An aspartate lying among the leucines of a helix was the most distinctive residue of this site, placing a charge beside a hydrophobic surface. The target was a type II toxin-antitoxin system death-on-curing family toxin from uncultured Fretibacterium sp., and the binder was a 69-residue minibinder with three helices.

Target sequence: MSSQGIEWLDEEAILDAVLLLQEQYAGDPIGIINLNPIGYVANLAAVSHYYGSDILALAAVIGRSIIQGHPLQDGNKRLGILLMTLFLSENGLRLQASEKEIAETALSLARGTLDFNGLRSWLEAHTCREKIFSEEEG

Starting binder sequence: MSFFEELLEVLLEHARERRRRKRRGGSEEEAEEEEEEEKREFRRKIREVLRRHAKEEGDPFFLYYLSLD

Here is the predicted structure of the unmutated complex.
């Protein structure tokens, strides 16, 4: 855990996710067309006091910022979901939803029919603590 | 493990390896070589996940790809 108790996504982690998406696009590379949402997420720690230690709110900010901010030419919904889920996992939480539920939620964010509070509530309903007791003995 | 969970695990492992390398230190040349090797291994693991799931029923990406629209 960091000194604030939160494991933040840095620019390198975000660019790893972009690289992962590029492997899915055999042939045509995806492109970064707007760095601002990536920079915002990479520096989220600087404004974290607005959200306290609310991991779900921070995850929602990440997902919404990427999906609606459109940093990529293509793949923004997938990038937002990947980064949101990565942030949850780094912080001891696990997203529990079917791929269909995830896709519908991402689409609603992109269309503007799901707002920040709706996304946070959805995450609360579909997130659990990572099960750690059986893994500590390894 | 679902396709999404496998991709997430590859991302988590890569981030952890990067943090371990940075804590070890080393010369700038050594760090660049290790980073390039880590990047190649990262891409290889992603391609393996994609290949493995490309042979599953129908289009396992179908619902996930709906979110791209």
């Amino acid at each position: 855990m960091s000194s604030q108790g939160i494991e933040w996504l840095d620019e390198e982690a975000i660019l790893d996710a972009v690289l992962l998406l590029q492997e899915q696009y055999a042939g045509d590379p995806i492109g970064i067309i707007n760095l601002n949402p990536i920079g915002y997420v990479a520096n989220l720690a600087a404004v974290s006091h607005y959200y306290g230690s609310d991991i779900l709110a921070l995850a929602a900010v990440i997902g919404r910022s990427i999906i609606q901010g459109h940093p990529l030419q293509d793949g923004n919904k997938r990038l937002g979901i990947l980064l949101m889920t990565l942030f949850l996992s780094e912080n001891g939480l696990r997203l529990q939803a079917s791929e269909k539920e995830i896709a519908e939620t991402a689409l609603s964010l992109a269309r503007g029919t799901l707002d920040f509070n709706g996304l946070r509530s959805w995450l609360e309903a579909h997130t659990c603590r990572e099960k750690i007791f059986s893994e500590e003995e390894g | 493990m679902s396709f999404f969970e496998e991709l997430l695990e590859v991302l988590l492992e890569h981030a952890r390896e990067r943090r371990r390398r940075k804590r070890r230190g080393g010369s700038e040349e050594e760090a660049e070589e290790e980073e390039e090797e880590e990047k190649r291994e990262f891409r290889r693991k992603i391609r393996e996940v994609l290949r493995r799931h490309a042979k599953e029923e129908g289009d396992p990406f179908f619902l996930y790809y709906l979110s791209l629209d």

All structures and binding outcomes described here were computed, and none was measured. Each step edited the working design, meaning the best binder found up to that point.

## Step 1

Carrying F42K and L66M, the binder was predicted to bind far more weakly than the starting design. Binder Phe42, in helix 2, had rested against target Asp16 and Leu19, whereas Leu66 only grazed target Lys77. The variant could not be placed reliably, perhaps because lysine replaced aromatic packing with a charge.

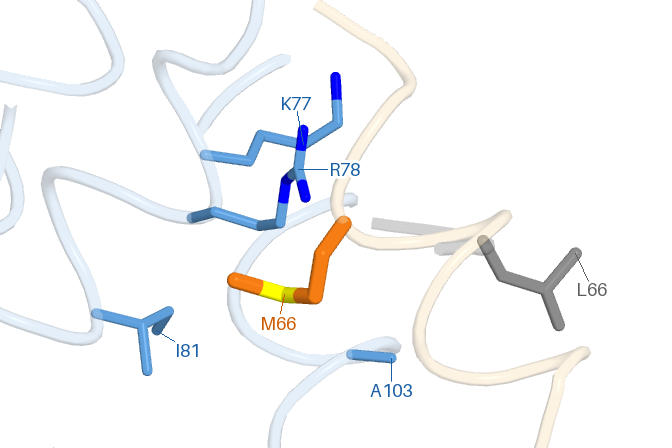
L66M overlaid on the earlier pose, with the old side chain gray, the new one orange, and target Lys77, Arg78, Ile81 and Ala103 blue. Only one of the repeated predictions is pictured each time, with dashes for its possible hydrogen bonds; a bond that most other predictions lack is treated as absent in the text.

## Step 2

Relative to the working design, I46W with L68I greatly weakened the predicted association. The tryptophan kept the contacts of binder Ile46 with target Leu20 and Glu23 and added Gln24, while position 68 retained its backbone hydrogen bond to target Lys77. Binder Leu50 lost target Glu23, hinting at crowding, but the contacts hardly explained so large a decline.

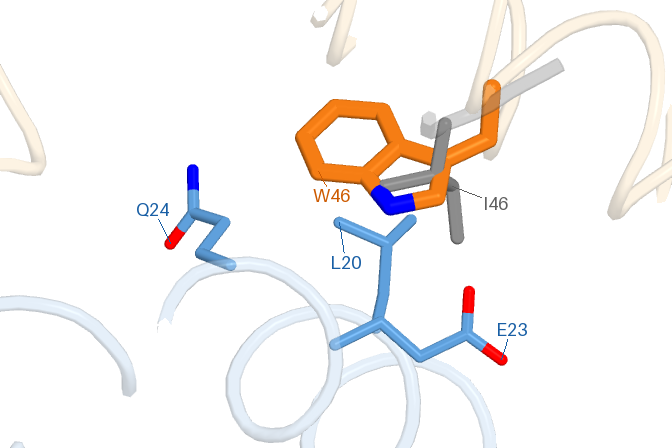
I46W beside target Leu20, Glu23 and Gln24.

## Step 3

With L11I and F42Y, modelled binding deteriorated sharply. Binder Leu11, in helix 1, had lain against target Asp16, Ala17 and Leu20, adjoining the patch covered by binder Phe42. No dependable complex emerged. Branching near the backbone or the added hydroxyl may have disturbed this shared surface.

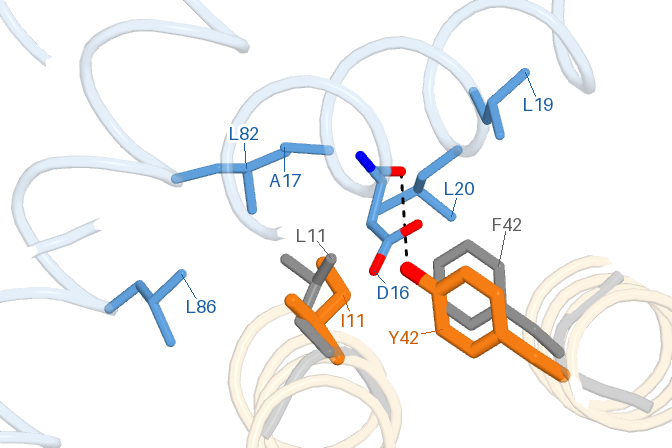
L11I and F42Y near target Asp16, Ala17, Leu19 and Leu20.

## Step 4

The edits were R19F and F42Y, and the predicted hold on the target was far looser. Phenylalanine could not reproduce the salt bridge from binder Arg19 to target Glu90, and the binding arrangement became uncertain. Tyrosine at binder position 42 again accompanied a large loss, although it was not tested alone.

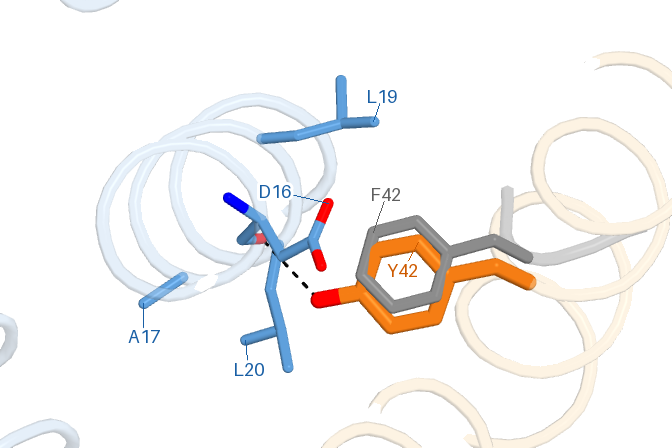
F42Y beside target Asp16, Ala17, Leu19 and Leu20.

## Step 5

Carrying Y65L and L68G, the binder was predicted to bind more strongly, and it became the working design. In helix 3, Tyr65 had only brushed target Arg78, whereas Leu65 settled against target Ala103. Binder Gly68 gave up the backbone hydrogen bond to target Lys77, and binder His14 lost its hydrogen bond to target Asp16. The new hydrophobic contact may have outweighed these losses, but neither edit could be credited separately.

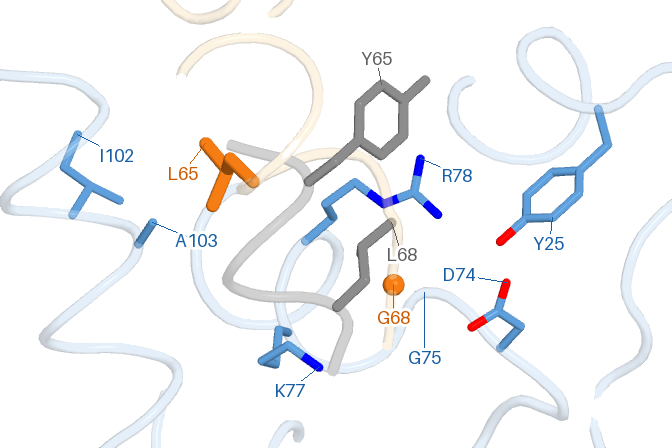
Y65L and L68G among target Asp74, Gly75, Lys77, Arg78 and Ala103.

## Step 6

Relative to the new working design, R19H weakened the computed association. The salt bridge from binder Arg19 to target Glu90 disappeared, and histidine found no lasting contact. Being shorter and mostly uncharged, it was presumably a poor partner for the carboxylate.

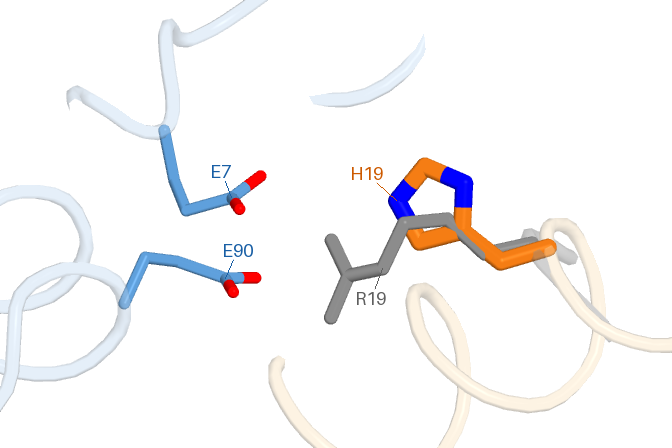
R19H with target Glu7 and Glu90.

## Step 7

With L11Y and K39M, predicted binding deteriorated severely. Binder Leu11 had nestled among target Asp16, Ala17, Leu20 and Leu82, while Lys39 had no stable partner in this design. The variant had no reliable placement, and a tyrosine too bulky for the leucine's space seemed the likelier cause.

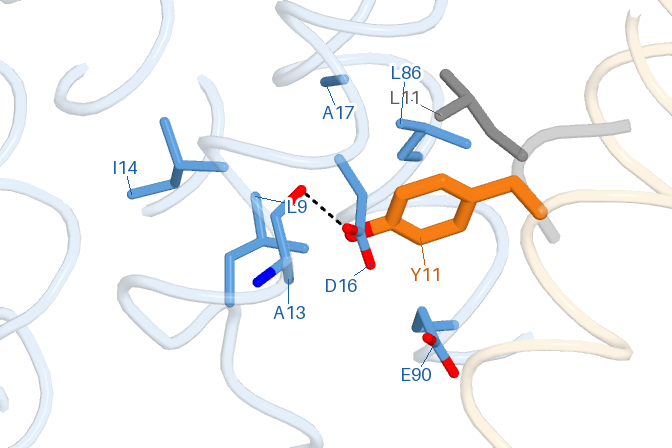
L11Y near target Ala13, Asp16, Ala17 and Leu86.

## Step 8

The edit was L11G, and the modelled hold was far looser. Glycine removed the side chain that had reached both target Leu20 and Leu82, leaving no well-defined complex. Lost hydrophobic packing probably contributed, perhaps together with a less stable helix 1.

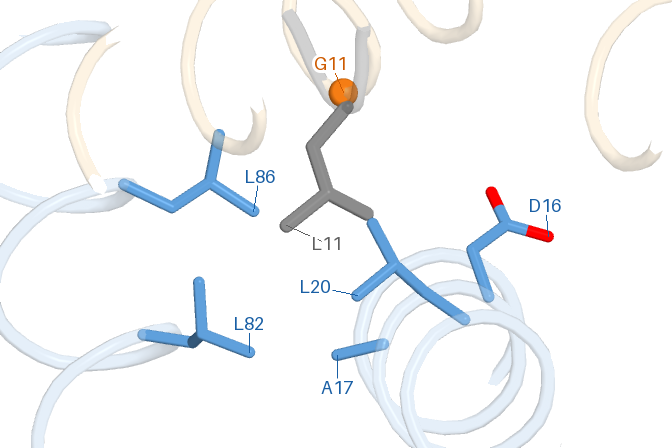
L11G overlaid on the earlier pose, with target Asp16, Ala17, Leu20 and Leu82.

## Step 9

Carrying L63I, the binder was expected to bind about as well as the working design, which was retained. Neither side chain at this helix 3 position engaged the target consistently, so the exchange apparently had little to disturb.

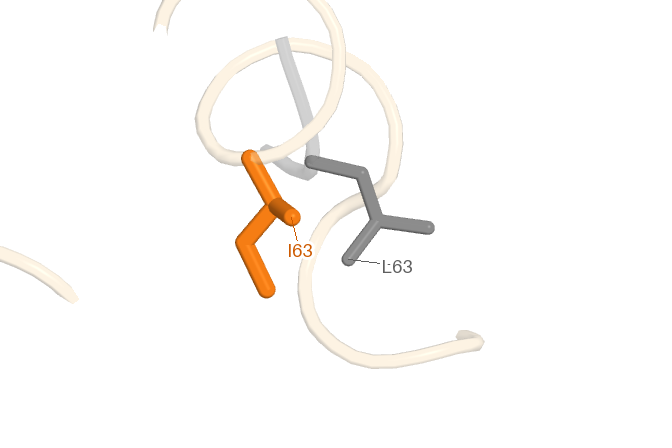
L63I, with no target residue near enough to draw.

## Step 10

Relative to the working design, L12W with L65D greatly weakened the predicted association. Binder Leu12 had covered target Leu86, Ser89 and Glu90, but the tryptophan met Gly92 and Glu130 in a shifted complex. Binder Asp65 lost the packing against target Ala103, and binder Phe4 left target Leu82 and Thr85. Added bulk, a charge at a nonpolar contact, or both may have displaced the binder.

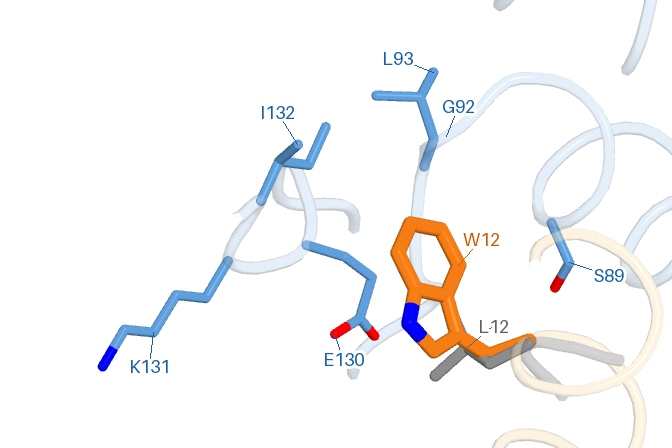
L12W near target Ser89, Gly92 and Glu130, with the old binder overlaid on the new pose.

## Step 11

With L11K, computed binding deteriorated steeply, and the binder could not be positioned with confidence. Although target Asp16 offered an opposite charge, the other partners of binder Leu11 had been nonpolar. Together with the glycine result, this suggested a need for a hydrophobic side chain of about leucine's size.

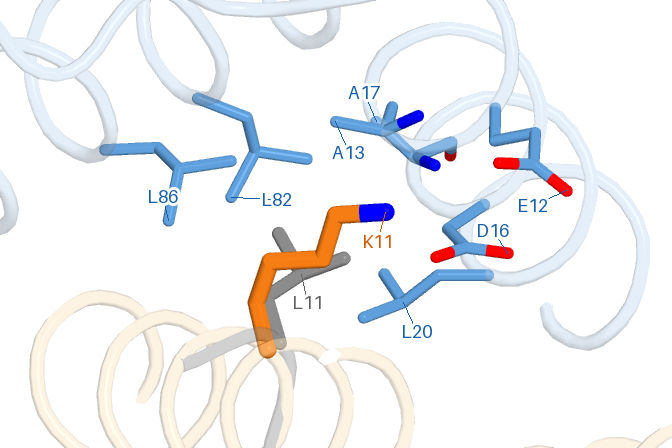
L11K overlaid on the earlier pose, with target Glu12, Asp16, Leu20 and Leu82.

## Step 12

The edits were F4A and Y64R, and the expected hold was much looser. Binder Phe4, in helix 1, had spanned target Ile81, Leu82, Thr85 and Ile102, and alanine kept none of these contacts. Binder position 64 had no steady partner before or after, so the missing ring was the more plausible cause.

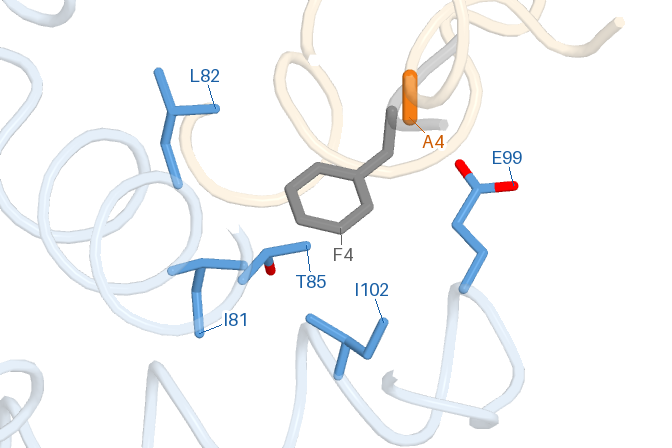
F4A facing target Ile81, Leu82, Thr85 and Ile102.

## Step 13

Carrying R18Y and L66Q, the binder was predicted to bind far more weakly. Binder Arg18 had formed salt bridges with target Glu12 and Asp16, and binder Leu66 had met target Arg78 through packing and a backbone hydrogen bond. No trustworthy complex resulted. Losing the positive charge at the acidic patch was one possible reason.

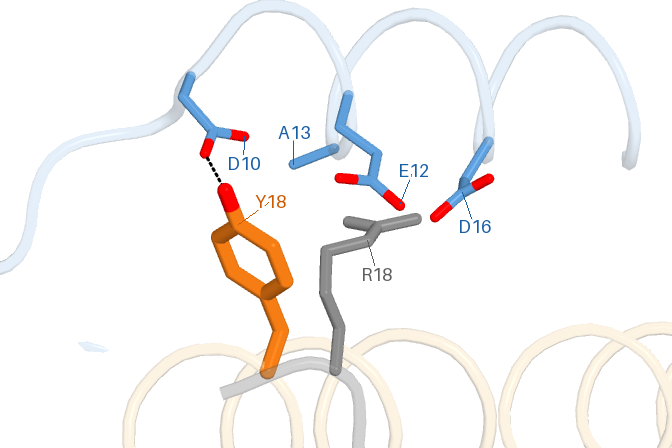
R18Y near target Asp10, Glu12, Ala13 and Asp16.

## Step 14

Relative to the working design, R18K with R47Y weakened the modelled association. Binder Lys18 preserved the salt bridges to target Glu12 and Asp16, and binder His14 regained its hydrogen bond to the latter. In helix 2, Tyr47 traded a salt bridge with target Glu23 for a hydrogen bond and packing. That trade may have been unfavorable, or lysine may have been an imperfect substitute for arginine.

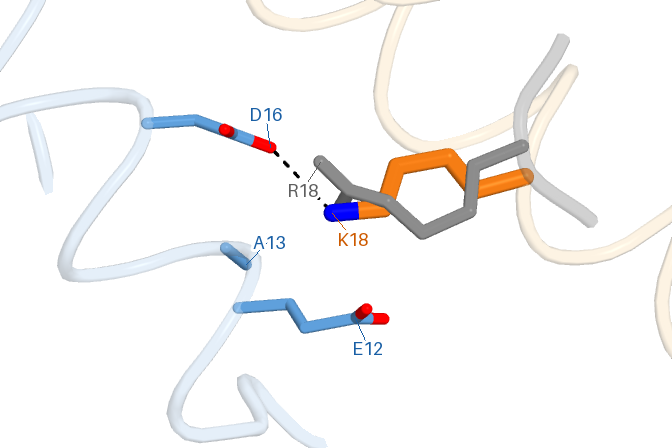
R18K beside target Glu12, Ala13 and Asp16.

## Step 15

With L7F and R43S, predicted binding deteriorated. Binder Phe7 kept the leucine's contact with target Leu20 and added Gln24. In helix 2, Ser43 lost the arginine's packing against target Leu19 and its salt bridge to Glu23. The serine may have been too short or the ring too large.

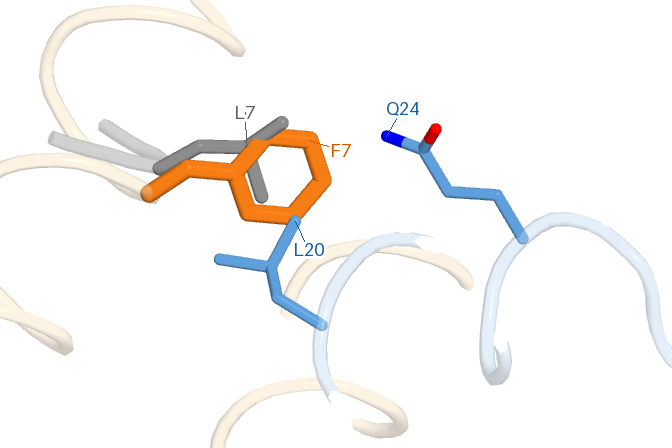
L7F beside target Leu20 and Gln24.

## Step 16

The edit was F3A, and the predicted hold was tighter, so it joined the working design. Binder Phe3 had only skimmed target Gln24 and Glu99, and alanine made no persistent contact. However, Phe61 in the binder's loop gained packing against target Leu21, Arg78 and Ile81. Removing a little-used ring may have let the loop settle closer.

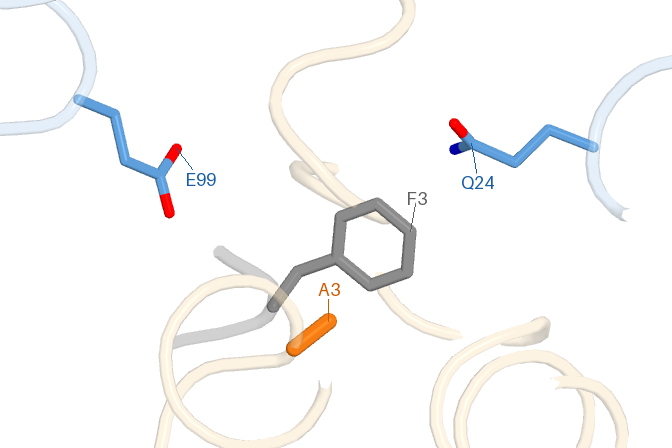
F3A near target Gln24 and Glu99.

## Step 17

Carrying R43H and D59N, the binder was expected to bind more weakly than the updated working design. Binder His43 replaced the salt bridge to target Glu23 with a hydrogen bond. In the loop, Asn59 removed a like charge near target Glu99 but also lost the packing there. Binder Lys39 and Phe42 left target Leu19, and binder Phe61 left target Leu21, suggesting a wider loosening of the modelled interface.

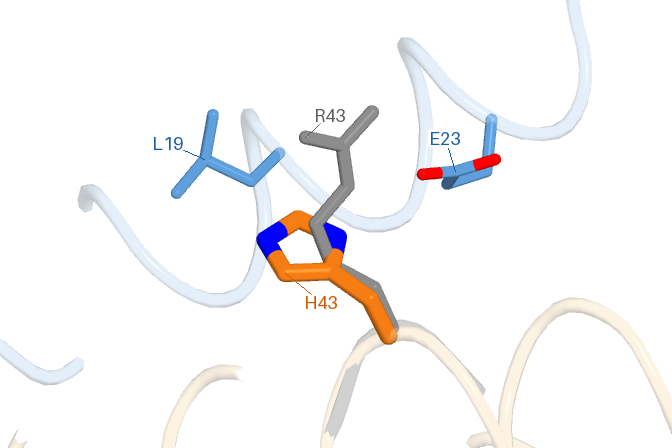
R43H beside target Leu19 and Glu23.

## Step 18

Relative to the working design, F62T with Y64F weakened the computed association. In the binder's loop, Phe62 had leaned on target Glu99 and Ile102, and threonine held neither. Binder Phe64 gained target Lys77 and Arg78, but binder Phe61, Leu65 and Leu66 lost target Leu82, Ala103 and Arg78, respectively. The new packing apparently did not compensate.

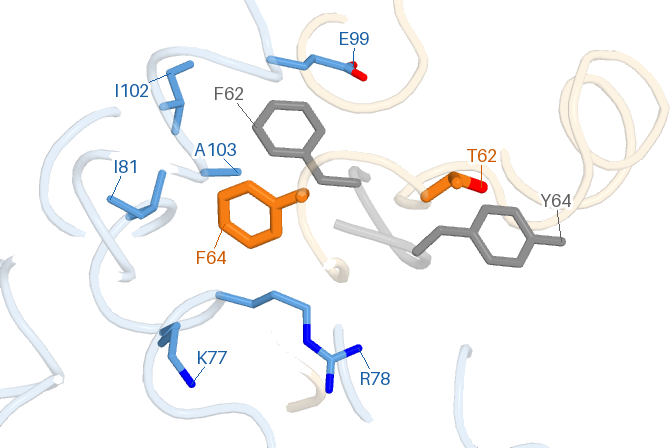
F62T and Y64F among target Lys77, Arg78, Glu99 and Ile102.

## Step 19

With R43L and L63I, predicted binding held roughly steady, and the working design was kept. Binder Ile63 had no regular contact, while Leu43 still lay against target Glu23 without a salt bridge. Binder Lys39 and Phe42 again left target Leu19. Losing that bridge or those contacts therefore seemed insufficient to explain steps 15 and 17.

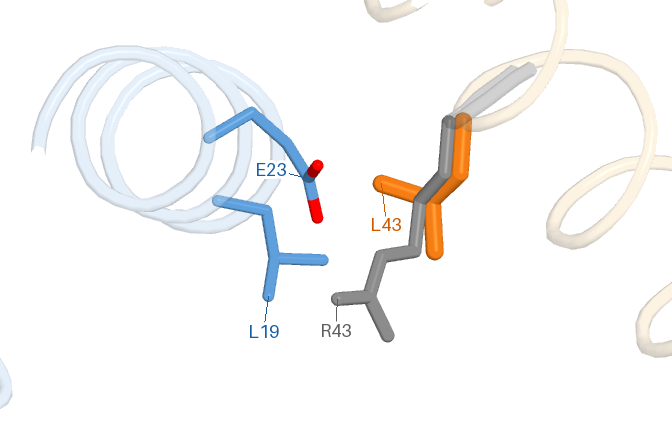
R43L beside target Leu19 and Glu23.

## Final design and target preferences

The best design carried F3A, Y65L and L68G. It had a confidently modelled interface and was predicted to bind better than the start.

Final binder sequence: MSAFEELLEVLLEHARERRRRKRRGGSEEEAEEEEEEEKREFRRKIREVLRRHAKEEGDPFFLYLLSGD

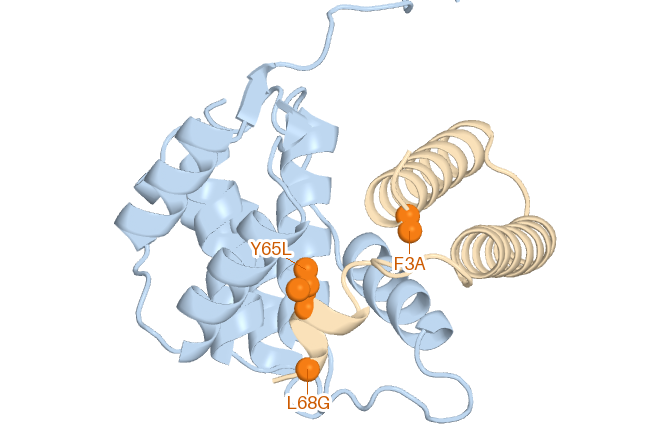
The final complex, with the target pale blue, the binder pale orange and the side chains that differ from the start as orange spheres.

The predictions favored a hydrophobic face on binder helix 1. Single edits supported Leu11 against target Asp16, Ala17 and Leu20, while paired edits pointed to Phe4 against target Ile81 and Thr85 and to Leu12 against target Leu86. Long, positive side chains suited the acidic border, most clearly binder Arg19 at target Glu90, and more tentatively binder Arg18 at target Glu12 and Asp16 and binder Arg47 at target Glu23.

Elsewhere on the binder, the predictions favored a small residue at position 3 and, less directly, phenylalanines at 42, 61 and 62 and aliphatic side chains at 46 and 65. Position 63 tolerated isoleucine, and position 43 appeared to tolerate leucine. The predictions disfavored removing or charging the side chain at 11 and placing histidine at 19, and probably also forcing large rings into positions 11, 12 and 46.